The target was an ABM domain-containing protein from an Actinomycetes bacterium, possibly a single domain of it. Its site combined helical surfaces with neighboring loops, and the binder was a 93-residue minibinder. Every structure and outcome here was computed, with a score for the predicted interface, rather than an experiment, deciding each comparison.

The target sequence: MESFYLIATIKPRHDKVVEAKEALRTLVAATKAEPGCEVYDLVFGTGGFEGAGSMDAGDWLMIERWASRVAWDAHMESAHVKHLSSIQKDFLREPSQLRFYTVN

The starting binder: MEEEKIEKIEAAVEKYAKDERDAQMIRNVLEYLIKIYYFIKEFSKDEETRKEELKDFRKQKKLHIKVLREYFKNKGRSEEEIDELAKLIEEFQ

Predicted starting complex, target first:
Amino acid sequence: MESFYLIATIKPRHDKVVEAKEALRTLVAATKAEPGCEVYDLVFGTGGFEGAGSMDAGDWLMIERWASRVAWDAHMESAHVKHLSSIQKDFLREPSQLRFYTVN
Amino acid sequence: MEEEKIEKIEAAVEKYAKDERDAQMIRNVLEYLIKIYYFIKEFSKDEETRKEELKDFRKQKKLHIKVLREYFKNKGRSEEEIDELAKLIEEFQ
Repeated sequence: MESFYLIATIKPRHDKVVEAKEALRTLVAATKAEPGCEVYDLVFGTGGFEGAGSMDAGDWLMIERWASRVAWDAHMESAHVKHLSSIQKDFLREPSQLRFYTVN
Repeated sequence: MEEEKIEKIEAAVEKYAKDERDAQMIRNVLEYLIKIYYFIKEFSKDEETRKEELKDFRKQKKLHIKVLREYFKNKGRSEEEIDELAKLIEEFQ
């Protein structure tokens, strides 16, 4: 299976931003150690530049690249992902939305 | 990490890696699995918990062996060499 990008939209509860960043940073550190994880960056919207892009900051995103579907399957079965899933309602307004992109 | 495990990892790298990217993939898989196993051994709360964590570990091992098989298949490595490396990782503790 070929490599792919995955973008997860993350919506923290407005009063839980610090807790959300802490939990997600822990997830990032564990995930970057996984074989086949090529990119795993938590990014925050800043809005566009003057004359370029939207001035709306946008949602937080997890920008991911996986070497293969099997690598992502291993990620989804990991203890650190299962742990995050068990606590995410404490600091996220809704489950993350996932969008998958092919790589040329 | 124990010196014995380091030696086994580097022996696998020496035998199967043909470039630095190959070496890094082998190290990543083995080091990641060793880290998980070490954590279970050192921090399991009780025997029932340890059994469940070891079951999850074995699943992670199988999945990461598949990751490594796909990597070397895409590099054109023979199925015989891939099977040898997979067996080595399967038996690694």

At the outset, the binder's second helix lay against the target's Ala33, Glu34 and Pro35, while its third helix ran along the target's Val70, Ala71, Ala74 and Glu77. Each design was made from, and compared with, the best one so far, called the reference.

## Design 1: position 28

Mutating Asn28 to Lys, in the binder's second helix, was predicted to strengthen binding. Asparagine had touched only the target's Pro35. Lysine lay along the target's Ala33, Glu34 and Pro35 and hydrogen-bonded to the backbone of its Lys32 and Glu34. The longer side chain probably brought its amino group within reach of carbonyl oxygens exposed where the target's helix ended. This design became the reference.

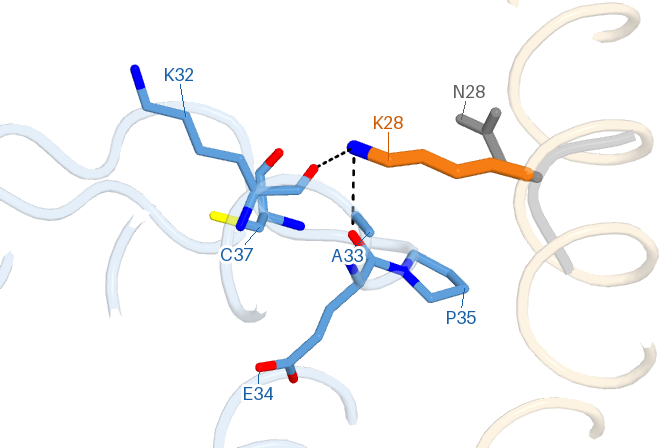
Asn28 to Lys beside target residues Lys32 to Pro35 and Cys37, with the old side chain gray, the new one orange and the target blue. Only one of the repeated predictions is pictured each time, with dashes for its possible hydrogen bonds; only those that persist from model to model count as bonds in the text.

## Design 2: positions 60 and 70

Gln60 to Thr with Glu70 to Ala, both in the binder's third helix, gave a poorer predicted binder. Glutamine had hydrogen-bonded to the backbone of the target's Ala74 and Glu77, whereas threonine made no lasting contact. Alanine still touched the target's Val70 but lacked glutamate's hydrogen bond to its Ser68. Either loss could have been responsible.

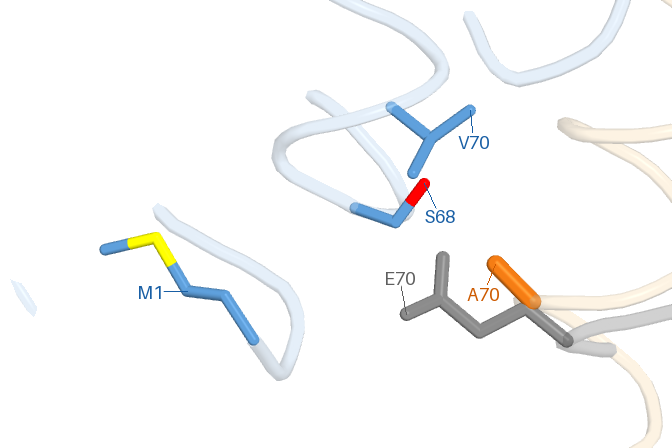
Glu70 to Ala near the target's Met1, Ser68 and Val70.

## Design 3: positions 28 and 32

With the binder's Lys28 to Tyr and Tyr32 to Gln, the design was far inferior by the score. It could not be placed reliably on the target. Both original residues had rested on the target's Ala33 to Pro35, so removing the amino group and the aromatic ring together may have undone that anchor.

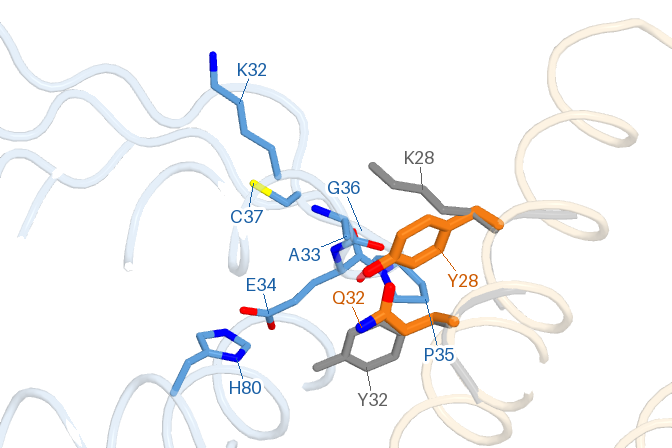
Lys28 to Tyr and Tyr32 to Gln, overlaid on the earlier pose, beside the target's Lys32 to Cys37 and His80.

## Design 4: positions 66 and 67

Lys66 to Ser and Val67 to Tyr, in the binder's third helix, were predicted to weaken binding greatly, and the binding mode became uncertain. Both original residues had touched the target's Val70, with valine also meeting its Ala71. Serine may have been too short, or tyrosine too bulky, for this small hydrophobic patch.

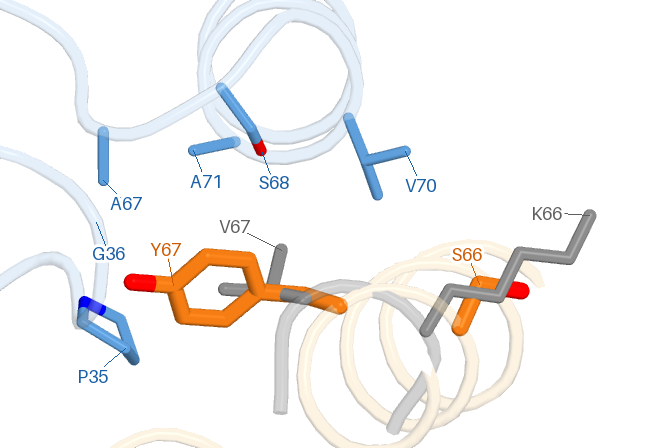
Lys66 to Ser and Val67 to Tyr near the target's Pro35, Val70 and Ala71.

## Design 5: positions 32 and 60

Changing the binder's Tyr32 to Phe and Gln60 to Tyr produced a much poorer predicted binder, with no dependable placement. Phenylalanine retained the ring that had covered the target's Pro35 but lacked the hydroxyl, while tyrosine replaced a slender, backbone-binding amide with a bulky ring. The paired mutations left open whether phenylalanine alone would have been tolerated.

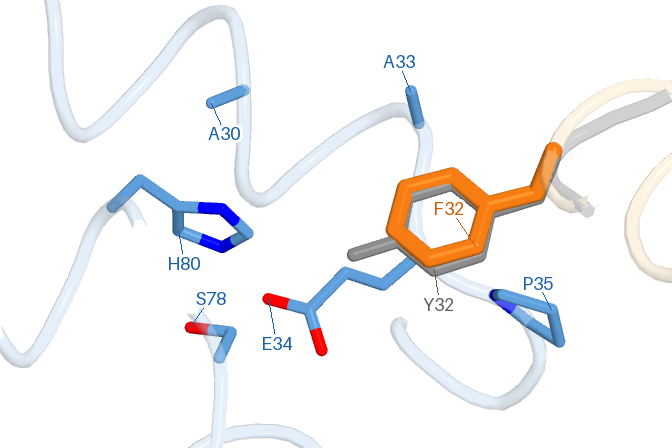
Tyr32 to Phe near the target's Ala33, Glu34, Pro35 and His80.

## Design 6: position 91

Glu91 to Asn, in the binder's fourth helix, left the score essentially unchanged. Neither residue held a contact with the target, so charge here seemed to matter little. The mutation was not kept.

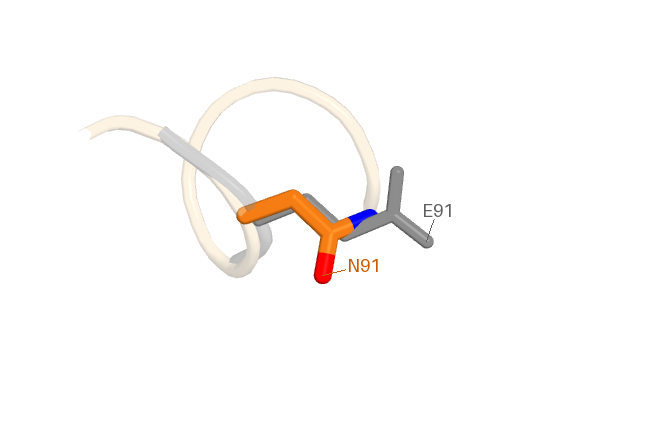
Glu91 to Asn, with no target residue close enough to draw.

## Design 7: position 63

The single mutation Leu63 to Arg, in the binder's third helix, was predicted to weaken binding sharply. Leucine had rested against the target's Ala74 and Glu77; with arginine, no trustworthy complex emerged. Although the nearby glutamate offered an opposite charge, this position apparently needed compact hydrophobic packing.

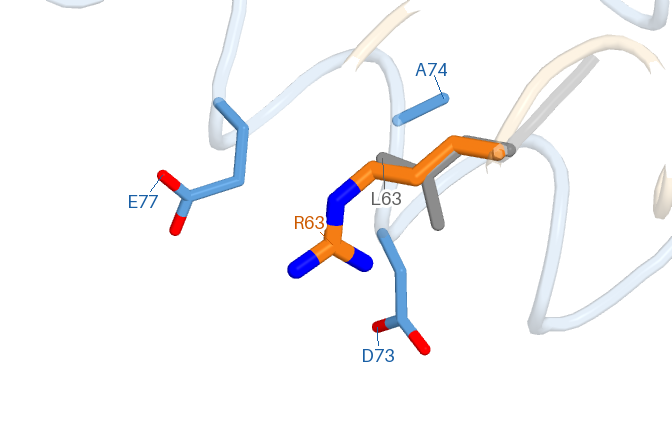
Leu63 to Arg beside the target's Asp73, Ala74 and Glu77.

## Design 8: positions 39 and 50

Phe39 to Ala in the binder's second helix, with Arg50 to Lys in its third, was superior by the score. Neither position engaged the target before or after, so the contacts did not explain the gain. Both mutations were carried into the new reference.

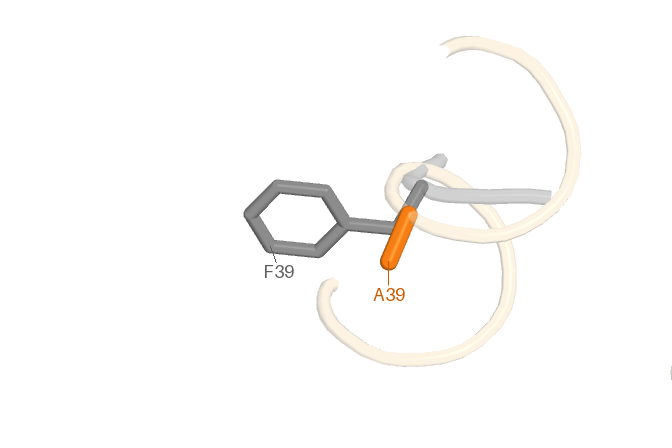
Phe39 to Ala, with no target residue within drawing range.

## Design 9: positions 28 and 32

The binder's Lys28 to Gln and Tyr32 to Ile made for a far poorer predicted binder. No reliable arrangement was found. Glutamine could still donate hydrogen bonds but was shorter and uncharged, and branched isoleucine lacked a flat face to lay over the target's Pro35. Either might have loosened the hold on that loop.

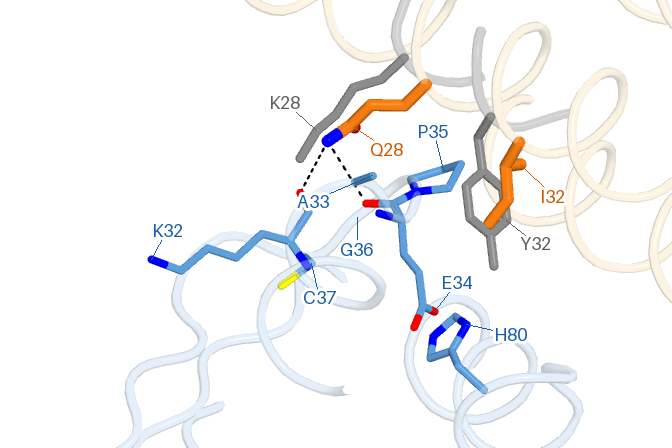
Lys28 to Gln and Tyr32 to Ile beside the target's Lys32 to Cys37 and His80.

## Design 10: positions 32 and 63

Combining the binder's Tyr32 to Val with Leu63 to Met was predicted to weaken binding severely, leaving its position on the target unresolved. Tyrosine had spanned the target's Ala33 to Pro35, and leucine had met its Ala74. Both replacements were hydrophobic, which suggested that size and shape also mattered at one or both positions.

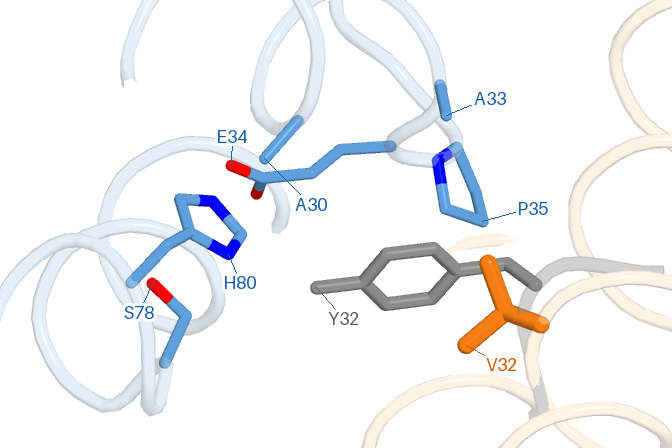
Tyr32 to Val near the target's Ala33, Glu34, Pro35 and His80.

## Design 11: position 56

Asp56 to Glu, in the binder's third helix, was inferior by the score. Both residues formed a salt bridge with the target's Lys82, but the longer glutamate also brought its negative charge near the target's Glu77. Repulsion was a plausible cost in this reference.

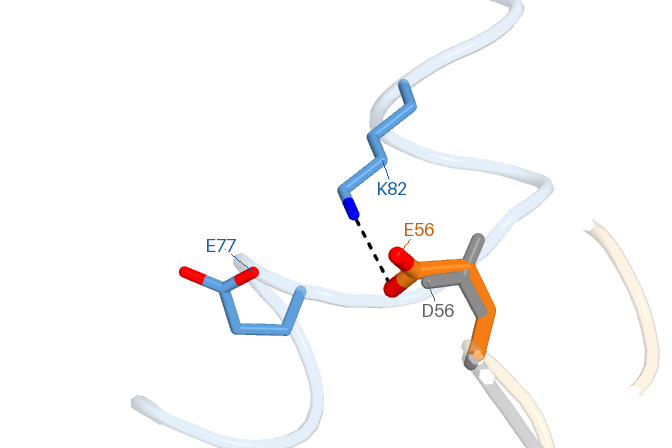
Asp56 to Glu near the target's Glu77 and Lys82.

## Design 12: positions 28 and 67

When the binder's Lys28 went back to Asn and Val67 was mutated to Ala, predicted binding weakened greatly. No convincing complex remained. The reversion removed the side chain that had reached the target's loop backbone, and alanine offered less surface to the target's Val70 and Ala71. The starting binder had docked with asparagine, hinting that the loss of valine contributed.

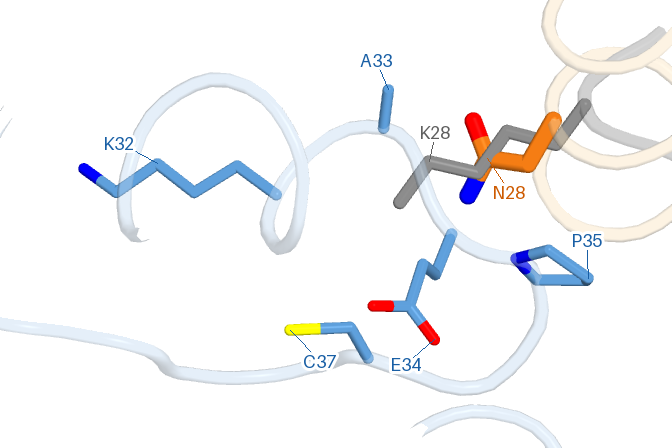
Lys28 to Asn beside the target's Lys32 to Pro35 and Cys37.

## Design 13: positions 35 and 64

Lys35 to Tyr in the binder's second helix, with His64 to Phe in its third, was far inferior by the score. Lysine had only grazed the target's Ala33, and tyrosine made no persistent contact. Phenylalanine kept histidine's contact with the target's Pro35 and added one with its Ala74. These modest changes did not account for so large a drop.

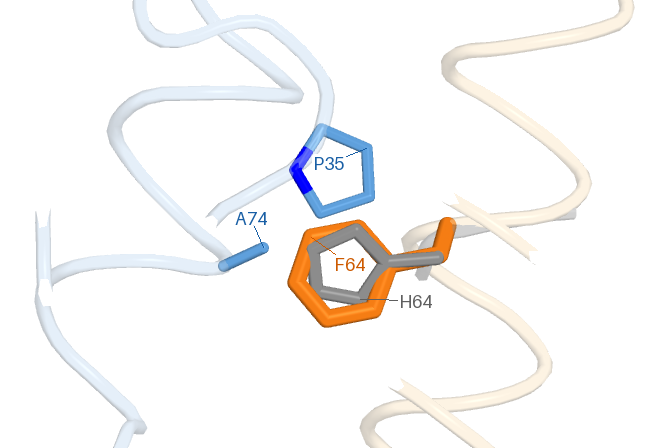
His64 to Phe near the target's Pro35 and Ala74.

## Design 14: positions 64 and 66

His64 to Leu and Lys66 to Leu, both in the binder's third helix, resulted in a poorer predicted binder. Leucine at 64 stayed against the target's Pro35 and also reached its Ala74. At 66, lysine had rested on the target's Val70, which the shorter leucine scarcely met. That lost packing may have outweighed the added contact, or a large hydrophobic residue may have suited position 64 poorly; the pair could not separate these possibilities.

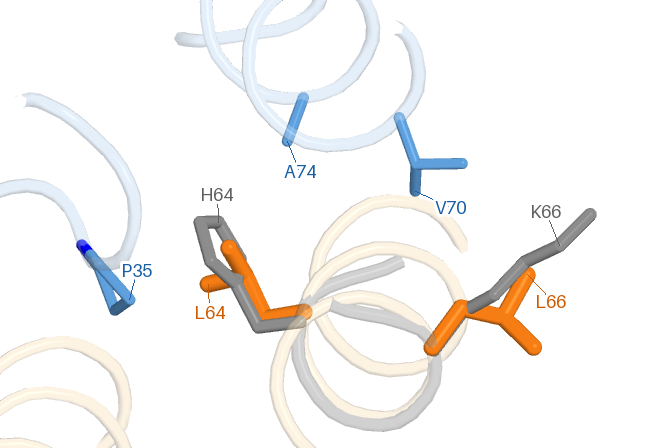
His64 to Leu and Lys66 to Leu near the target's Pro35, Val70 and Ala74.

## Design 15: positions 60 and 63

The binder's Gln60 to Glu and Leu63 to Met were predicted to weaken binding markedly, and the docking was no longer dependable. Unlike glutamine, charged glutamate could not donate hydrogen bonds to the backbone of the target's Ala74 and Glu77, and it might have been repelled by the latter's side chain. Methionine's fit against the target's Ala74 was also suspect, but was never tested alone.

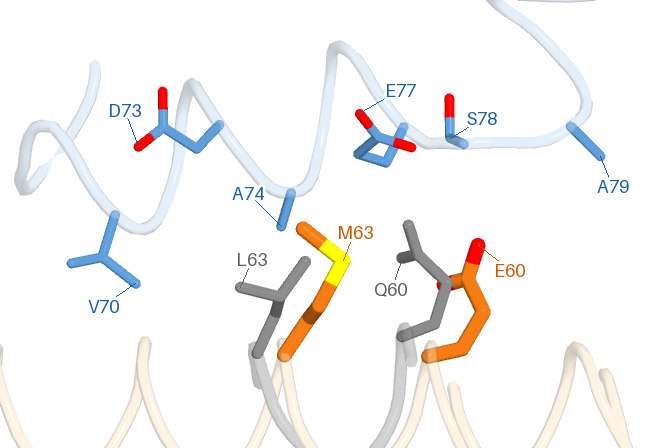
Gln60 to Glu and Leu63 to Met near the target's Ala74, Glu77 and Ser78.

## Design 16: positions 59 and 64

Lys59 to Asn with His64 to Thr, in the binder's third helix, yielded a better predicted binder. Asparagine gave up lysine's salt bridge to the target's Glu77 and only brushed that residue, while threonine stayed against the target's Pro35. Elsewhere, the binder's Gln60 gained packing and a backbone hydrogen bond with the target's Ser78, and the binder's Val67 reached the target's Pro35. The smaller side chains may have let the helix settle more snugly. Both entered the reference.

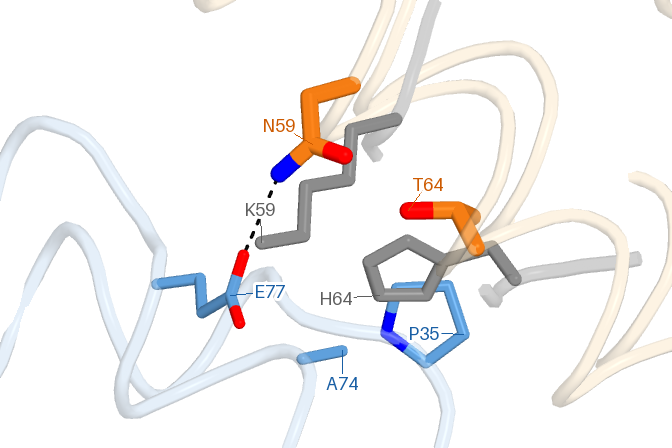
Lys59 to Asn and His64 to Thr near the target's Pro35, Ala74 and Glu77.

## Design 17: position 38

Mutating Tyr38 to Asn, in the binder's second helix, made no real difference to predicted binding. Neither side chain engaged the target, and the reference stayed as it was.

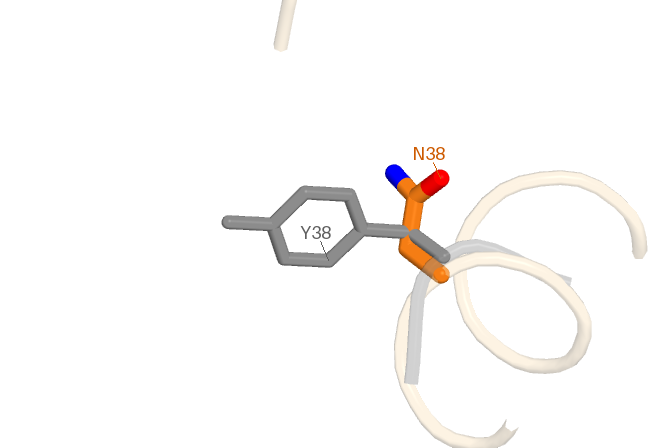
Tyr38 to Asn, with no target residue near enough to show.

## Design 18: positions 56 and 74

With Asp56 to Glu and Asn74 to Ser in the binder's third helix, the design scored about level with the reference and was not adopted. Aspartate and glutamate now only skimmed the target's Lys82, and the binder's position 74 made no sustained contact. Glutamate showed no close approach to the target's Glu77 this time, suggesting that its earlier cost depended on the surroundings.

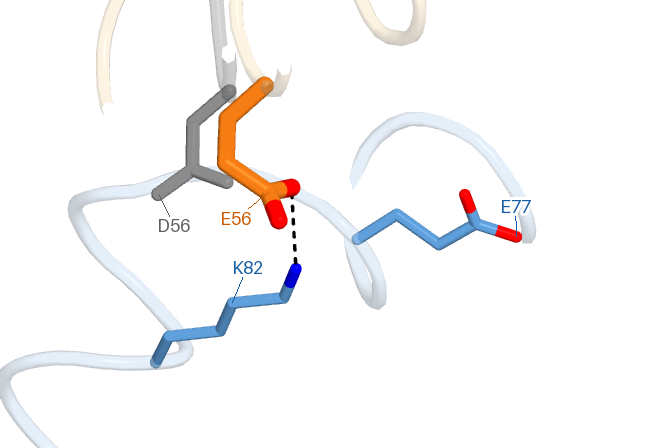
Asp56 to Glu near the target's Glu77 and Lys82.

## Design 19: position 28

The binder's Lys28 to Val was predicted to weaken binding. In this reference, lysine hydrogen-bonded to the backbone of the target's Lys32, Glu34 and Cys37 and lay along its Ala33 to Pro35. Valine kept only the Pro35 contact, supporting the inference that this position benefited from both length and a hydrogen-bond donor.

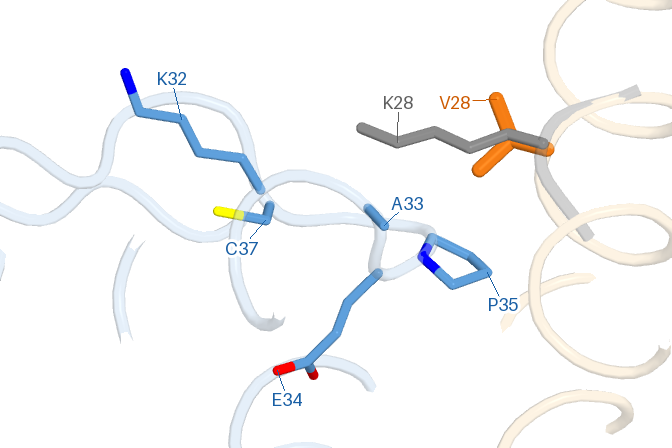
Lys28 to Val beside the target's Lys32 to Pro35 and Cys37.

## What the predictions favored

Design 16 was the best overall, far superior to the start by the score and with a confidently modelled interface. It carried Asn28 to Lys, Phe39 to Ala, Arg50 to Lys, Lys59 to Asn and His64 to Thr.

Its sequence: MEEEKIEKIEAAVEKYAKDERDAQMIRKVLEYLIKIYYAIKEFSKDEETKKEELKDFRNQKKLTIKVLREYFKNKGRSEEEIDELAKLIEEFQ

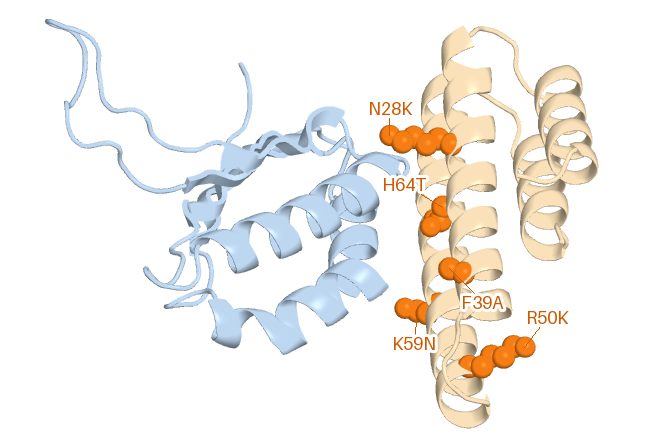
The final complex, with the target pale blue, the binder pale orange and the side chains that differ from the start as orange spheres.

The predictions favored surrounding the target's Pro35 with the binder's Lys28, Val29, Tyr32, Thr64 and Val67. Lysine at 28, a long donor reaching the loop backbone, had the clearest support. Every design replacing the binder's Tyr32 fared much worse, although each carried another mutation.

Along the target's helical face, they favored the binder's Gln60 for backbone hydrogen bonds, Leu63 for hydrophobic packing on the target's Ala74, and Lys66 and Val67 against the target's Val70, with the binder's Glu70 bonding to the target's Ser68. Much of this evidence also came from paired mutations. The salt bridge from binder position 59 appeared dispensable.

The predictions argued against a short side chain at binder position 28, arginine at 63 and, more tentatively, large hydrophobic residues at 64 or added negative charge close to the target's Glu77.